Side-chain changes in a nanobody modeled against a Hungatella lectin domain protein

The starting design was a 116-residue nanobody that sat against several strands and adjoining loops of its target, a calcium-mediated lectin domain-containing protein from Hungatella. All structures and binding outcomes were computed, and none was tested experimentally.

Target sequence, possibly one domain of the protein: MTISNQTGETLVAHNEERNWGIWYLGGKDKSAPVSINAGETKEVFGIRASKGTATGYQGQCTWIGASGSLTLSIEVPYSKDNKSSLKVSGMYNVDGWNELPPRGHHFDHLLTITKVD

Starting binder sequence: EVQLVESGGGLVQPGRSLTLSCAASGFTFSNNFAGWYRQAPGKQRELVAAILDDLTFYADSVKGRFTISRDNAKNSIYLQMNSLRPEDTALYYCAAPDNAEKIMYWGQGTQVTVSS

Backbone model:
Amino acid sequence: MTISNQTGETLVAHNEERNWGIWYLGGKDKSAPVSINAGETKEVFGIRASKGTATGYQGQCTWIGASGSLTLSIEVPYSKDNKSSLKVSGMYNVDGWNELPPRGHHFDHLLTITKVD
Amino acid sequence: EVQLVESGGGLVQPGRSLTLSCAASGFTFSNNFAGWYRQAPGKQRELVAAILDDLTFYADSVKGRFTISRDNAKNSIYLQMNSLRPEDTALYYCAAPDNAEKIMYWGQGTQVTVSS
Repeated sequence: MTISNQTGETLVAHNEERNWGIWYLGGKDKSAPVSINAGETKEVFGIRASKGTATGYQGQCTWIGASGSLTLSIEVPYSKDNKSSLKVSGMYNVDGWNELPPRGHHFDHLLTITKVD
Repeated sequence: EVQLVESGGGLVQPGRSLTLSCAASGFTFSNNFAGWYRQAPGKQRELVAAILDDLTFYADSVKGRFTISRDNAKNSIYLQMNSLRPEDTALYYCAAPDNAEKIMYWGQGTQVTVSS
């Protein structure tokens, strides 16, 4: 997951404990999702199934800025339909969000976040 | 018509406490982002604390001293300010967005002055 933060504000990551799967970033497992400074475009997290299991993955992260928040929820179960949501609160708009398709285990998103003036 | 009304500001000595309140009409705080902001003379308005559902956020300068809370029955948010310092002197605003219209609603502000 990559975010381009074009809001002019820092978006601070607030993570919640996952039910299953592993957060990773920059090739390091158990790396929590990161904050995004104004004008920054970067990978903020990856999530994957636990090694050697057919369990899929599930994770949730909220980013809070001075003008609102974004909450991303992803569930990619191994044998059931995928579920995903993006809740945008406040003065932010998001481009590039699509709900995950019902099938598949590997997804890549680029979100562009802007602020309504 | 949306209105946000702040109260509880005043003049206090350093180290004392104040509680700010913000009551809303025409708008419901439940399940919405809401925050306390402050603006000191000559400075830009800054986010002090925010609440969304059960999540809270605090600026580094107030962590451990300030607490935001919400009372859904009273449709109000609060800012408990402990261990106040002179640098906390500012006009304090509550604000919340209308997500559908992309408009930020602001209160009139309540003055907090921390001085010897």

Numbering is sequential along each chain and follows no antibody scheme; residues belong to the binder unless marked as the target's. F33 in CDR1 lay against target G68, while framework Y37 and L47 met target A66. In CDR2, L55 touched target T62, and F57 covered target V12 and I64. In CDR3, P97, N99, K102 and M104 lined target S89 to Y92, with N99 and K102 hydrogen bonding to the backbone there. Each design was made from the best one so far, called the incumbent.

The first design carried L55→I/P97→V, replacing residues that touched target T62 and G90, respectively. The predicted outcome, with the start as the point of comparison, was a gain, and this design became the incumbent. I55 met target N15, V97 reached target G90 and M91, and the T56 backbone gained a hydrogen bond to target H14, although L47 left target A66. The added nonpolar contact or the new bond may have helped, but neither change was tested alone.

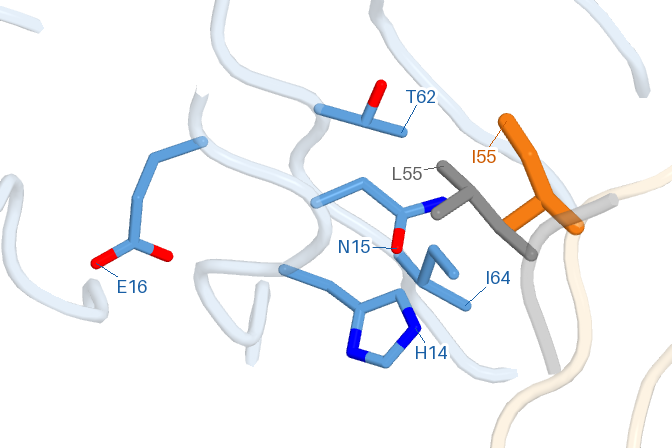
L55→I near target H14, N15 and T62, with the old side chain gray, the new one orange and target residues blue. The close-ups each come from a single predicted structure, whose polar contacts are dashed; the discussion ignores those that don't recur across predictions.

In F33→I/M104→Y, the original phenylalanine lay along target A66 to G68, and the methionine against target M91. Next to the incumbent, this design was predicted to bind far worse. It could not be placed reliably on the target, so its contacts were unknown and neither change could be singled out.

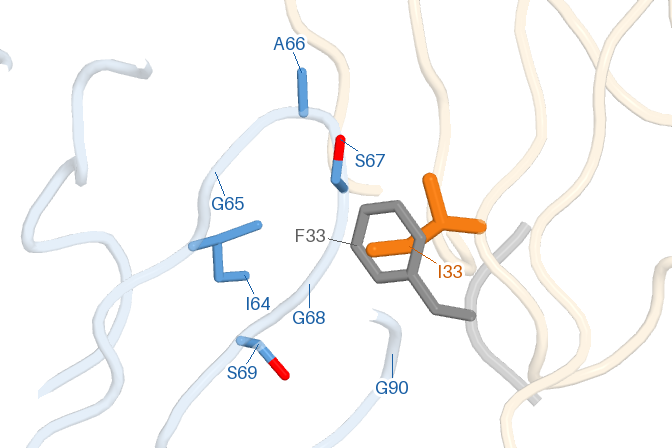
F33→I beside target A66, S67 and G68.

L52→Q altered a CDR2 leucine resting on target S89. All told, the design was expected to bind more strongly, and the change was carried forward. Q52 still touched that serine, while F33 gained contact with target G90 and I55 with target T62. A polar amide plausibly suited the serine's surroundings better than a hydrocarbon did.

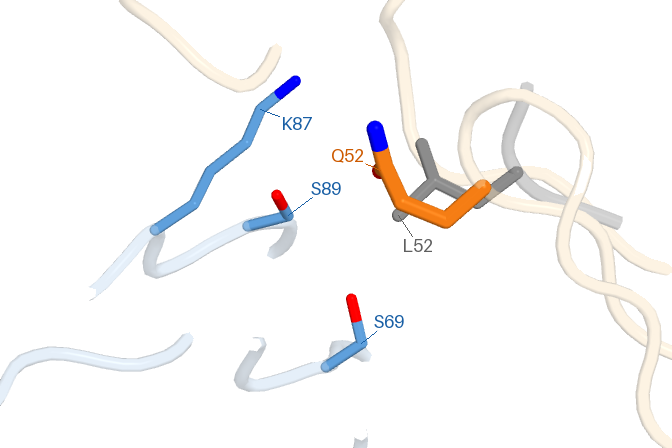
L52→Q near target S69, K87 and S89.

K102→L/I103→Y replaced a lysine that hydrogen bonded to the backbone of target G90 and Y92 and lay against target M91 and V116, along with an isoleucine that grazed target M91. Against the incumbent, the computed outcome was a large loss. Both new residues made only glancing contact, and F33 left target S69 and G90. Q52 gained hydrogen bonds to target S69 and S89, which apparently could not make up for the lysine's.

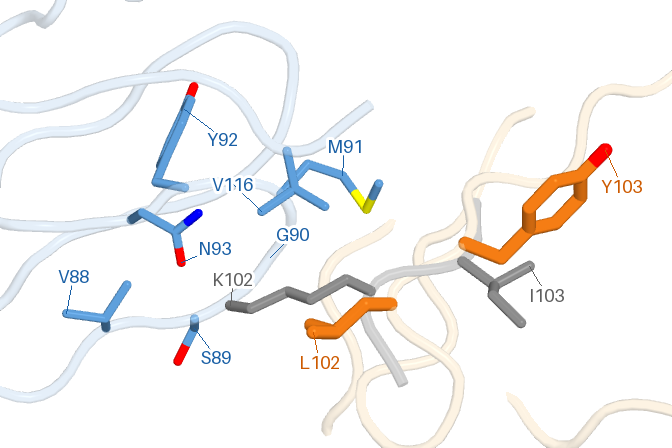
K102→L/I103→Y near target G90, M91, Y92 and V116.

D53→E/F57→I/M104→G involved three patches: D53 formed a salt bridge with target K87, F57 covered target V12 and I64, and M104 met target S67 and M91. Beside the incumbent, the design bound far worse in the prediction. No dependable binding arrangement emerged. Losing two large nonpolar side chains was a plausible cause, though the longer acid might also have contributed.

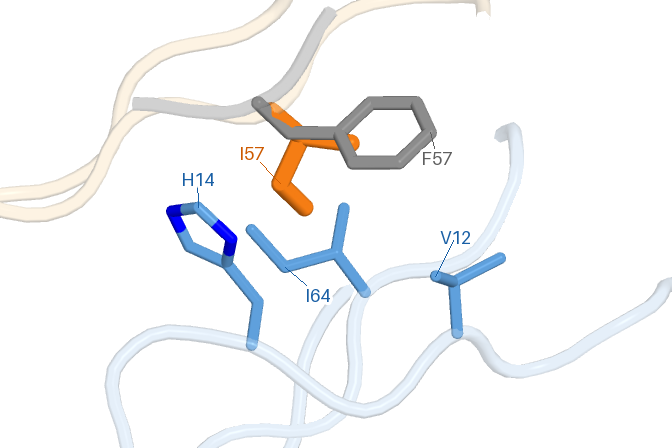
F57→I near target V12, H14 and I64, with the variant laid onto the earlier design's pose.

K102→I changed only the lysine that bonded to the backbone of target G90 and Y92. Overall, predicted binding was much weaker. I102 kept contact with target M91 and V116 but made neither hydrogen bond, and F33 lost target A66, S69 and G90. This suggested that the lysine's amino group, a good donor to backbone carbonyls, supplied something nonpolar contact could not.

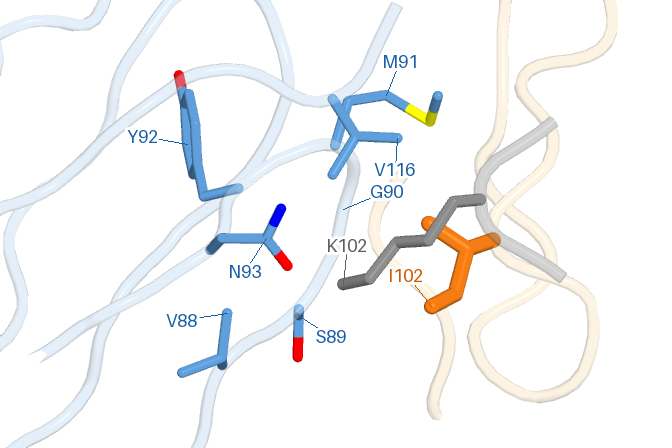
K102→I beside target G90, M91, Y92 and V116.

In F33→S/V97→L, the old ring spanned target A66 to S69 and G90, and the valine touched target G90 and M91. The modeled result relative to the incumbent was a large loss. The binder's position was left uncertain. Serine probably could not fill the ring's space, although the larger residue at 97 may have shared responsibility.

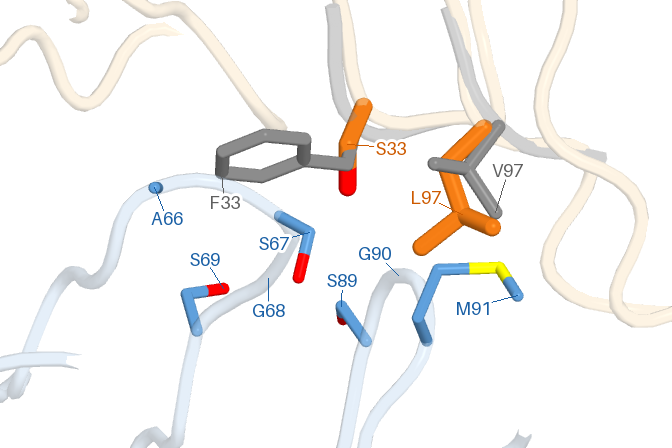
F33→S/V97→L near target G68, G90 and M91, with the variant laid onto the earlier design's pose.

E101→L/I103→T replaced a CDR3 glutamate with no lasting target contact and the isoleucine that brushed target M91. This design and the incumbent were predicted to bind about equally well, and the incumbent stayed. L101 remained free of the target, T103 hardly reached it, and I55 picked up target E16. Both changed positions seemed too peripheral to matter much.

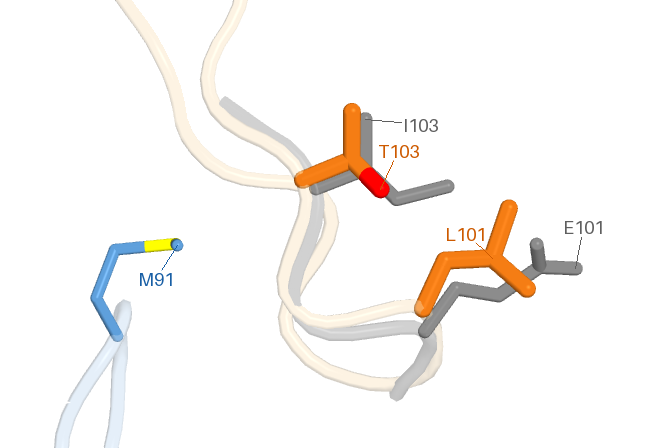
E101→L/I103→T with target M91.

T56→L/Y58→A/E101→L changed one residue whose backbone bonded to target H14, T56, and two with no persistent target contact. Taken together, the changes strengthened predicted binding, and the design became the incumbent. L56 kept the backbone bond, while A58 and L101 formed no stable contacts. The contacts did not explain the gain, and no single change could be credited.

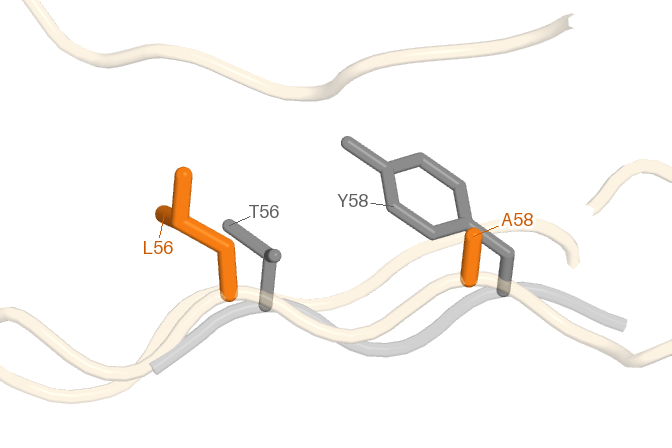
T56→L/Y58→A, with no target residue close enough to be drawn.

In F57→Y/V97→I/N99→F, F57 had covered target V12, H14 and I64, V97 had touched target G90 and M91, and N99 had bonded to the backbone of target G90. Compared with the new incumbent, the predicted outcome was a large loss. Y57 lost target H14, I97 kept both partners, and F99 rested on target S89 without the hydrogen bond. F33 also lost target A66, S67 and G90. The missing bond was one likely cause.

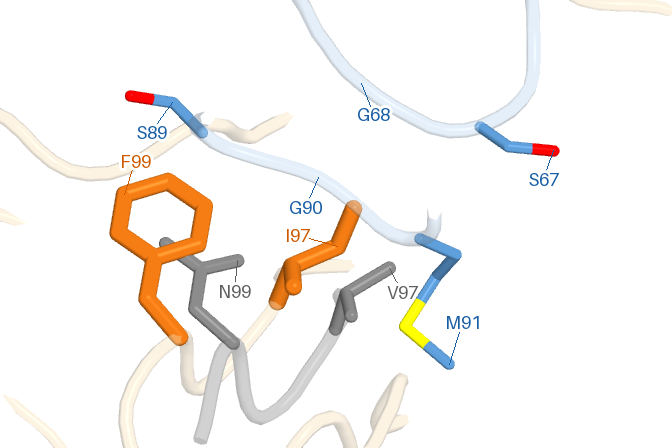
V97→I/N99→F near target S89, G90 and M91.

F57→T/M104→L replaced the ring over target V12, H14 and I64 and the methionine against target S67 and M91. Next to the incumbent, the design was expected to bind far worse. T57 hydrogen bonded to target H14 and kept target I64 but no longer reached target V12, while L104 only skimmed target M91. Thinner nonpolar coverage of both patches probably outweighed the new bond.

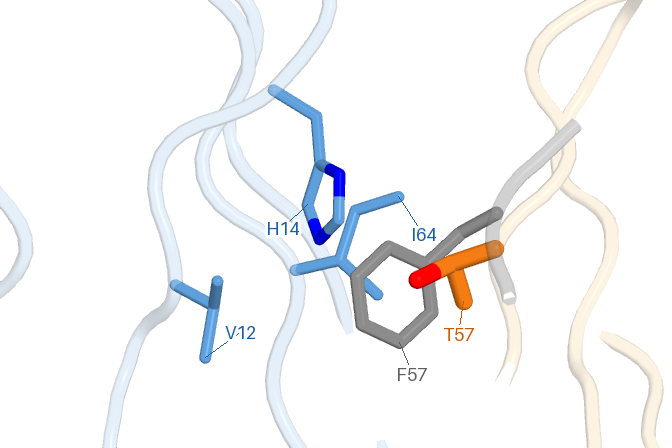
F57→T beside target V12, H14 and I64.

Q52→L/K102→I exchanged the glutamine on target S89 and the lysine bonded to target G90 and Y92. All told, this design was modeled as binding more weakly. L52 still met target S89 and I102 met target M91 and V116, but both backbone bonds disappeared, the probable cause. The contacts did not explain why the loss was milder than for K102→I alone in the earlier incumbent.

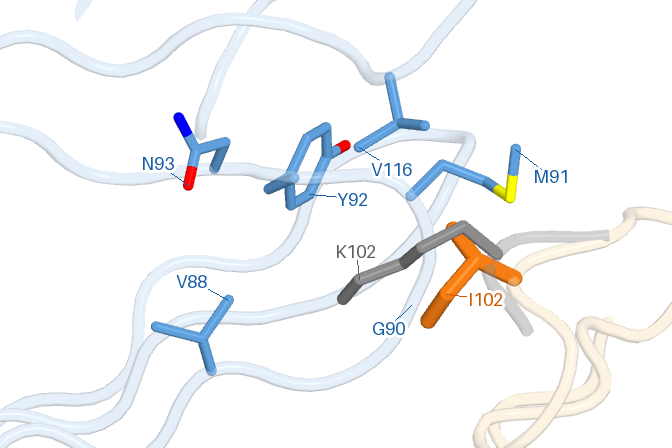
K102→I near target G90, M91, Y92 and V116.

F33→G removed the side chain lying across target A66 to S69 and G90. With the incumbent as reference, the computed outcome was a large loss. No reliable placement was found. Because glycines leave the target's backbone exposed, a broad, flat ring probably suited this surface, although glycine at 33 might also have loosened the binder itself.

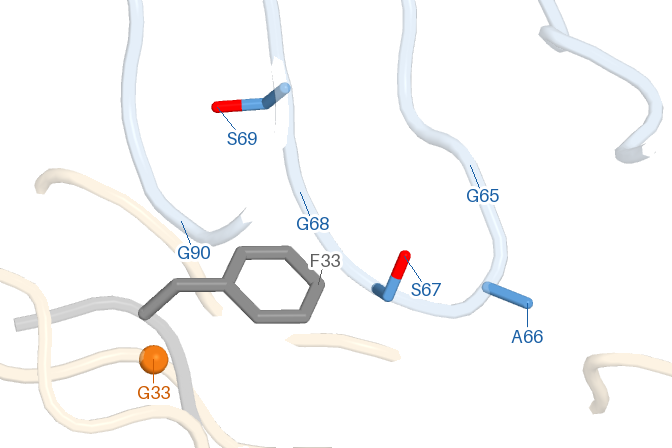
F33→G beside target A66 to S69 and G90.

L56→F changed a residue that reached target H14 through a backbone hydrogen bond. Set beside the incumbent, the design was predicted to bind about equally well and was not kept. F56 made the same bond and added no contact, suggesting that the ring had little to do at the interface.

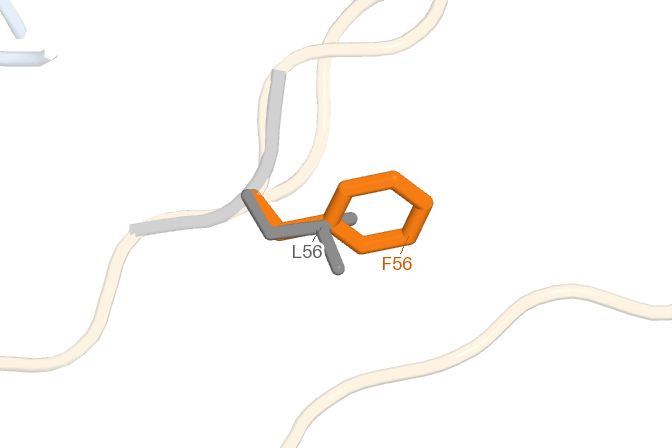
L56→F, with no target residue near enough to be drawn.

In L56→Q/F57→V/N99→D, L56 and N99 had bonded to target H14 and G90, respectively, and F57 had covered target V12, H14 and I64. On balance, expected binding was much weaker. Q56 lost its bond, V57 lost target V12, and F33 left target S69 and G90, whereas D99 retained a bond to target G90. A looser CDR2 fit may have been responsible, though the new charge at 99 could not be excluded.

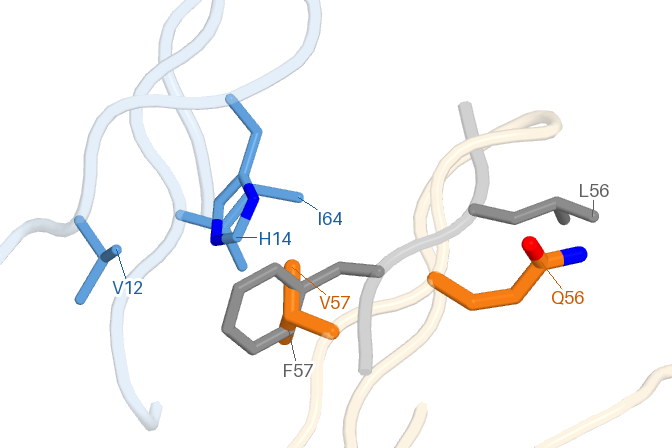
L56→Q/F57→V near target V12, H14 and I64.

N99→A shortened the asparagine bonded to the backbone of target G90. The predicted outcome against the incumbent was a large loss. A99 had no lasting contact, and F33 lost target A66, S67 and G90. This single change suggested that the asparagine both secured CDR3 and helped keep F33 seated.

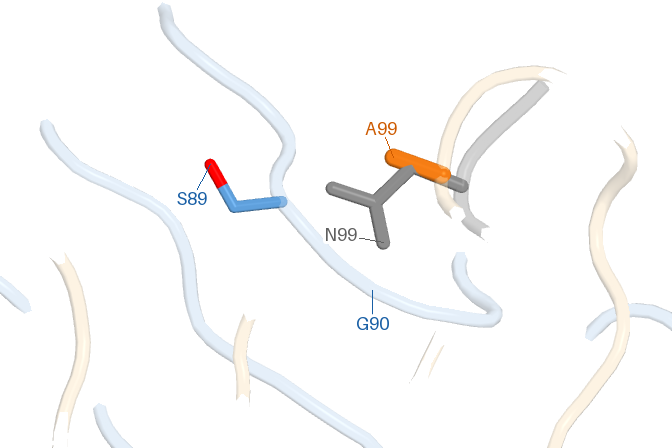
N99→A beside target S89 and G90.

F33→T/I55→V/K102→H replaced the ring over the target G68 region, the isoleucine on target T62 and the lysine bonded to target G90 and Y92. Relative to the incumbent, the design was computed to bind far worse. Its placement was too uncertain to assign contacts, but the result agreed with the single changes at 33 and 102.

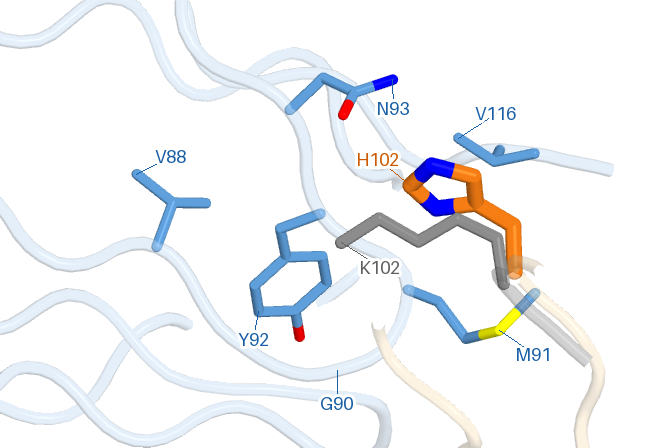
K102→H near target G90, Y92 and V116, with the variant laid onto the earlier design's pose.

In F57→Y/M104→R, the phenylalanine had covered target V12, H14 and I64, and the methionine had met target S67 and M91. All told, predicted binding was essentially no different, and the incumbent remained. Both new residues kept those partners, and R104 added a hydrogen bond to target S67. Elsewhere, Q52 bonded to target S89 and F33 left target A66. Preserving an aromatic ring and a long, flexible chain probably explained the tolerance.

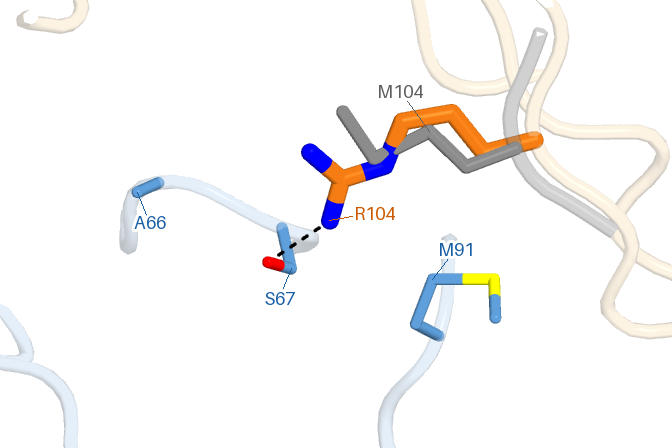
M104→R near target A66, S67 and M91.

L56→N/F57→I/K102→T altered the residue bonded to target H14, the ring over target V12, H14 and I64, and the lysine bonded to target G90 and Y92. The modeled outcome, compared with the incumbent, was a large loss. N56 made only faint contact, I57 lost target H14, and T102 touched target M91 and V116 without bonding to the backbone. Losing hydrogen bonds in both CDR2 and CDR3 was a likely reason.

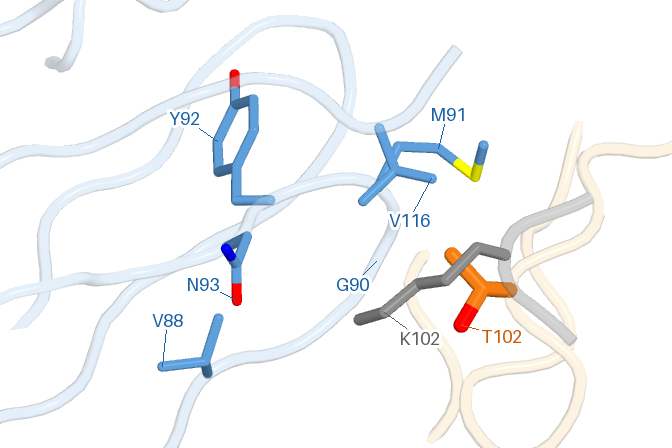
K102→T beside target G90, M91, Y92 and V116.

The best design overall carried L52→Q/L55→I/T56→L/Y58→A/P97→V/E101→L. It was predicted to bind far better than the start, and its interface was modeled with moderate confidence.

Best binder sequence: EVQLVESGGGLVQPGRSLTLSCAASGFTFSNNFAGWYRQAPGKQRELVAAIQDDILFAADSVKGRFTISRDNAKNSIYLQMNSLRPEDTALYYCAAVDNALKIMYWGQGTQVTVSS

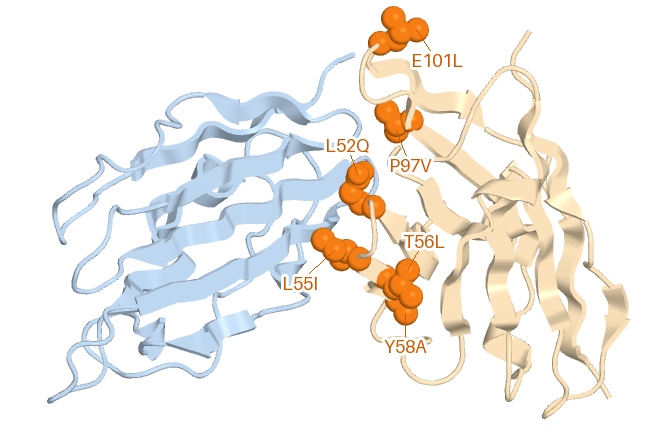
The whole final complex, with the target pale blue, the binder pale orange and side chains that differ from the start as orange spheres.

The predictions favored a binder that engaged the target's exposed backbone. The clearest evidence, from single changes, supported phenylalanine at 33 across target A66 to S69 and G90, asparagine at 99 bonding to target G90, and lysine at 102 bonding to target G90 and Y92. Glutamine was preferred to leucine at 52, beside target S89. Combined changes pointed less directly to an aromatic ring at 57 over target V12, H14 and I64, a long, flexible methionine or arginine at 104 against target S67 and M91, and isoleucine at 55 paired with valine at 97.

Positions 56, 58, 101 and 103 appeared more permissive, with the backbone bond from 56 to target H14 intact in the tolerated variants. The predictions argued against shrinking the rings at 33 and 57, and against giving up the hydrogen bonds at 99 or 102, even for a side chain that still touched the target.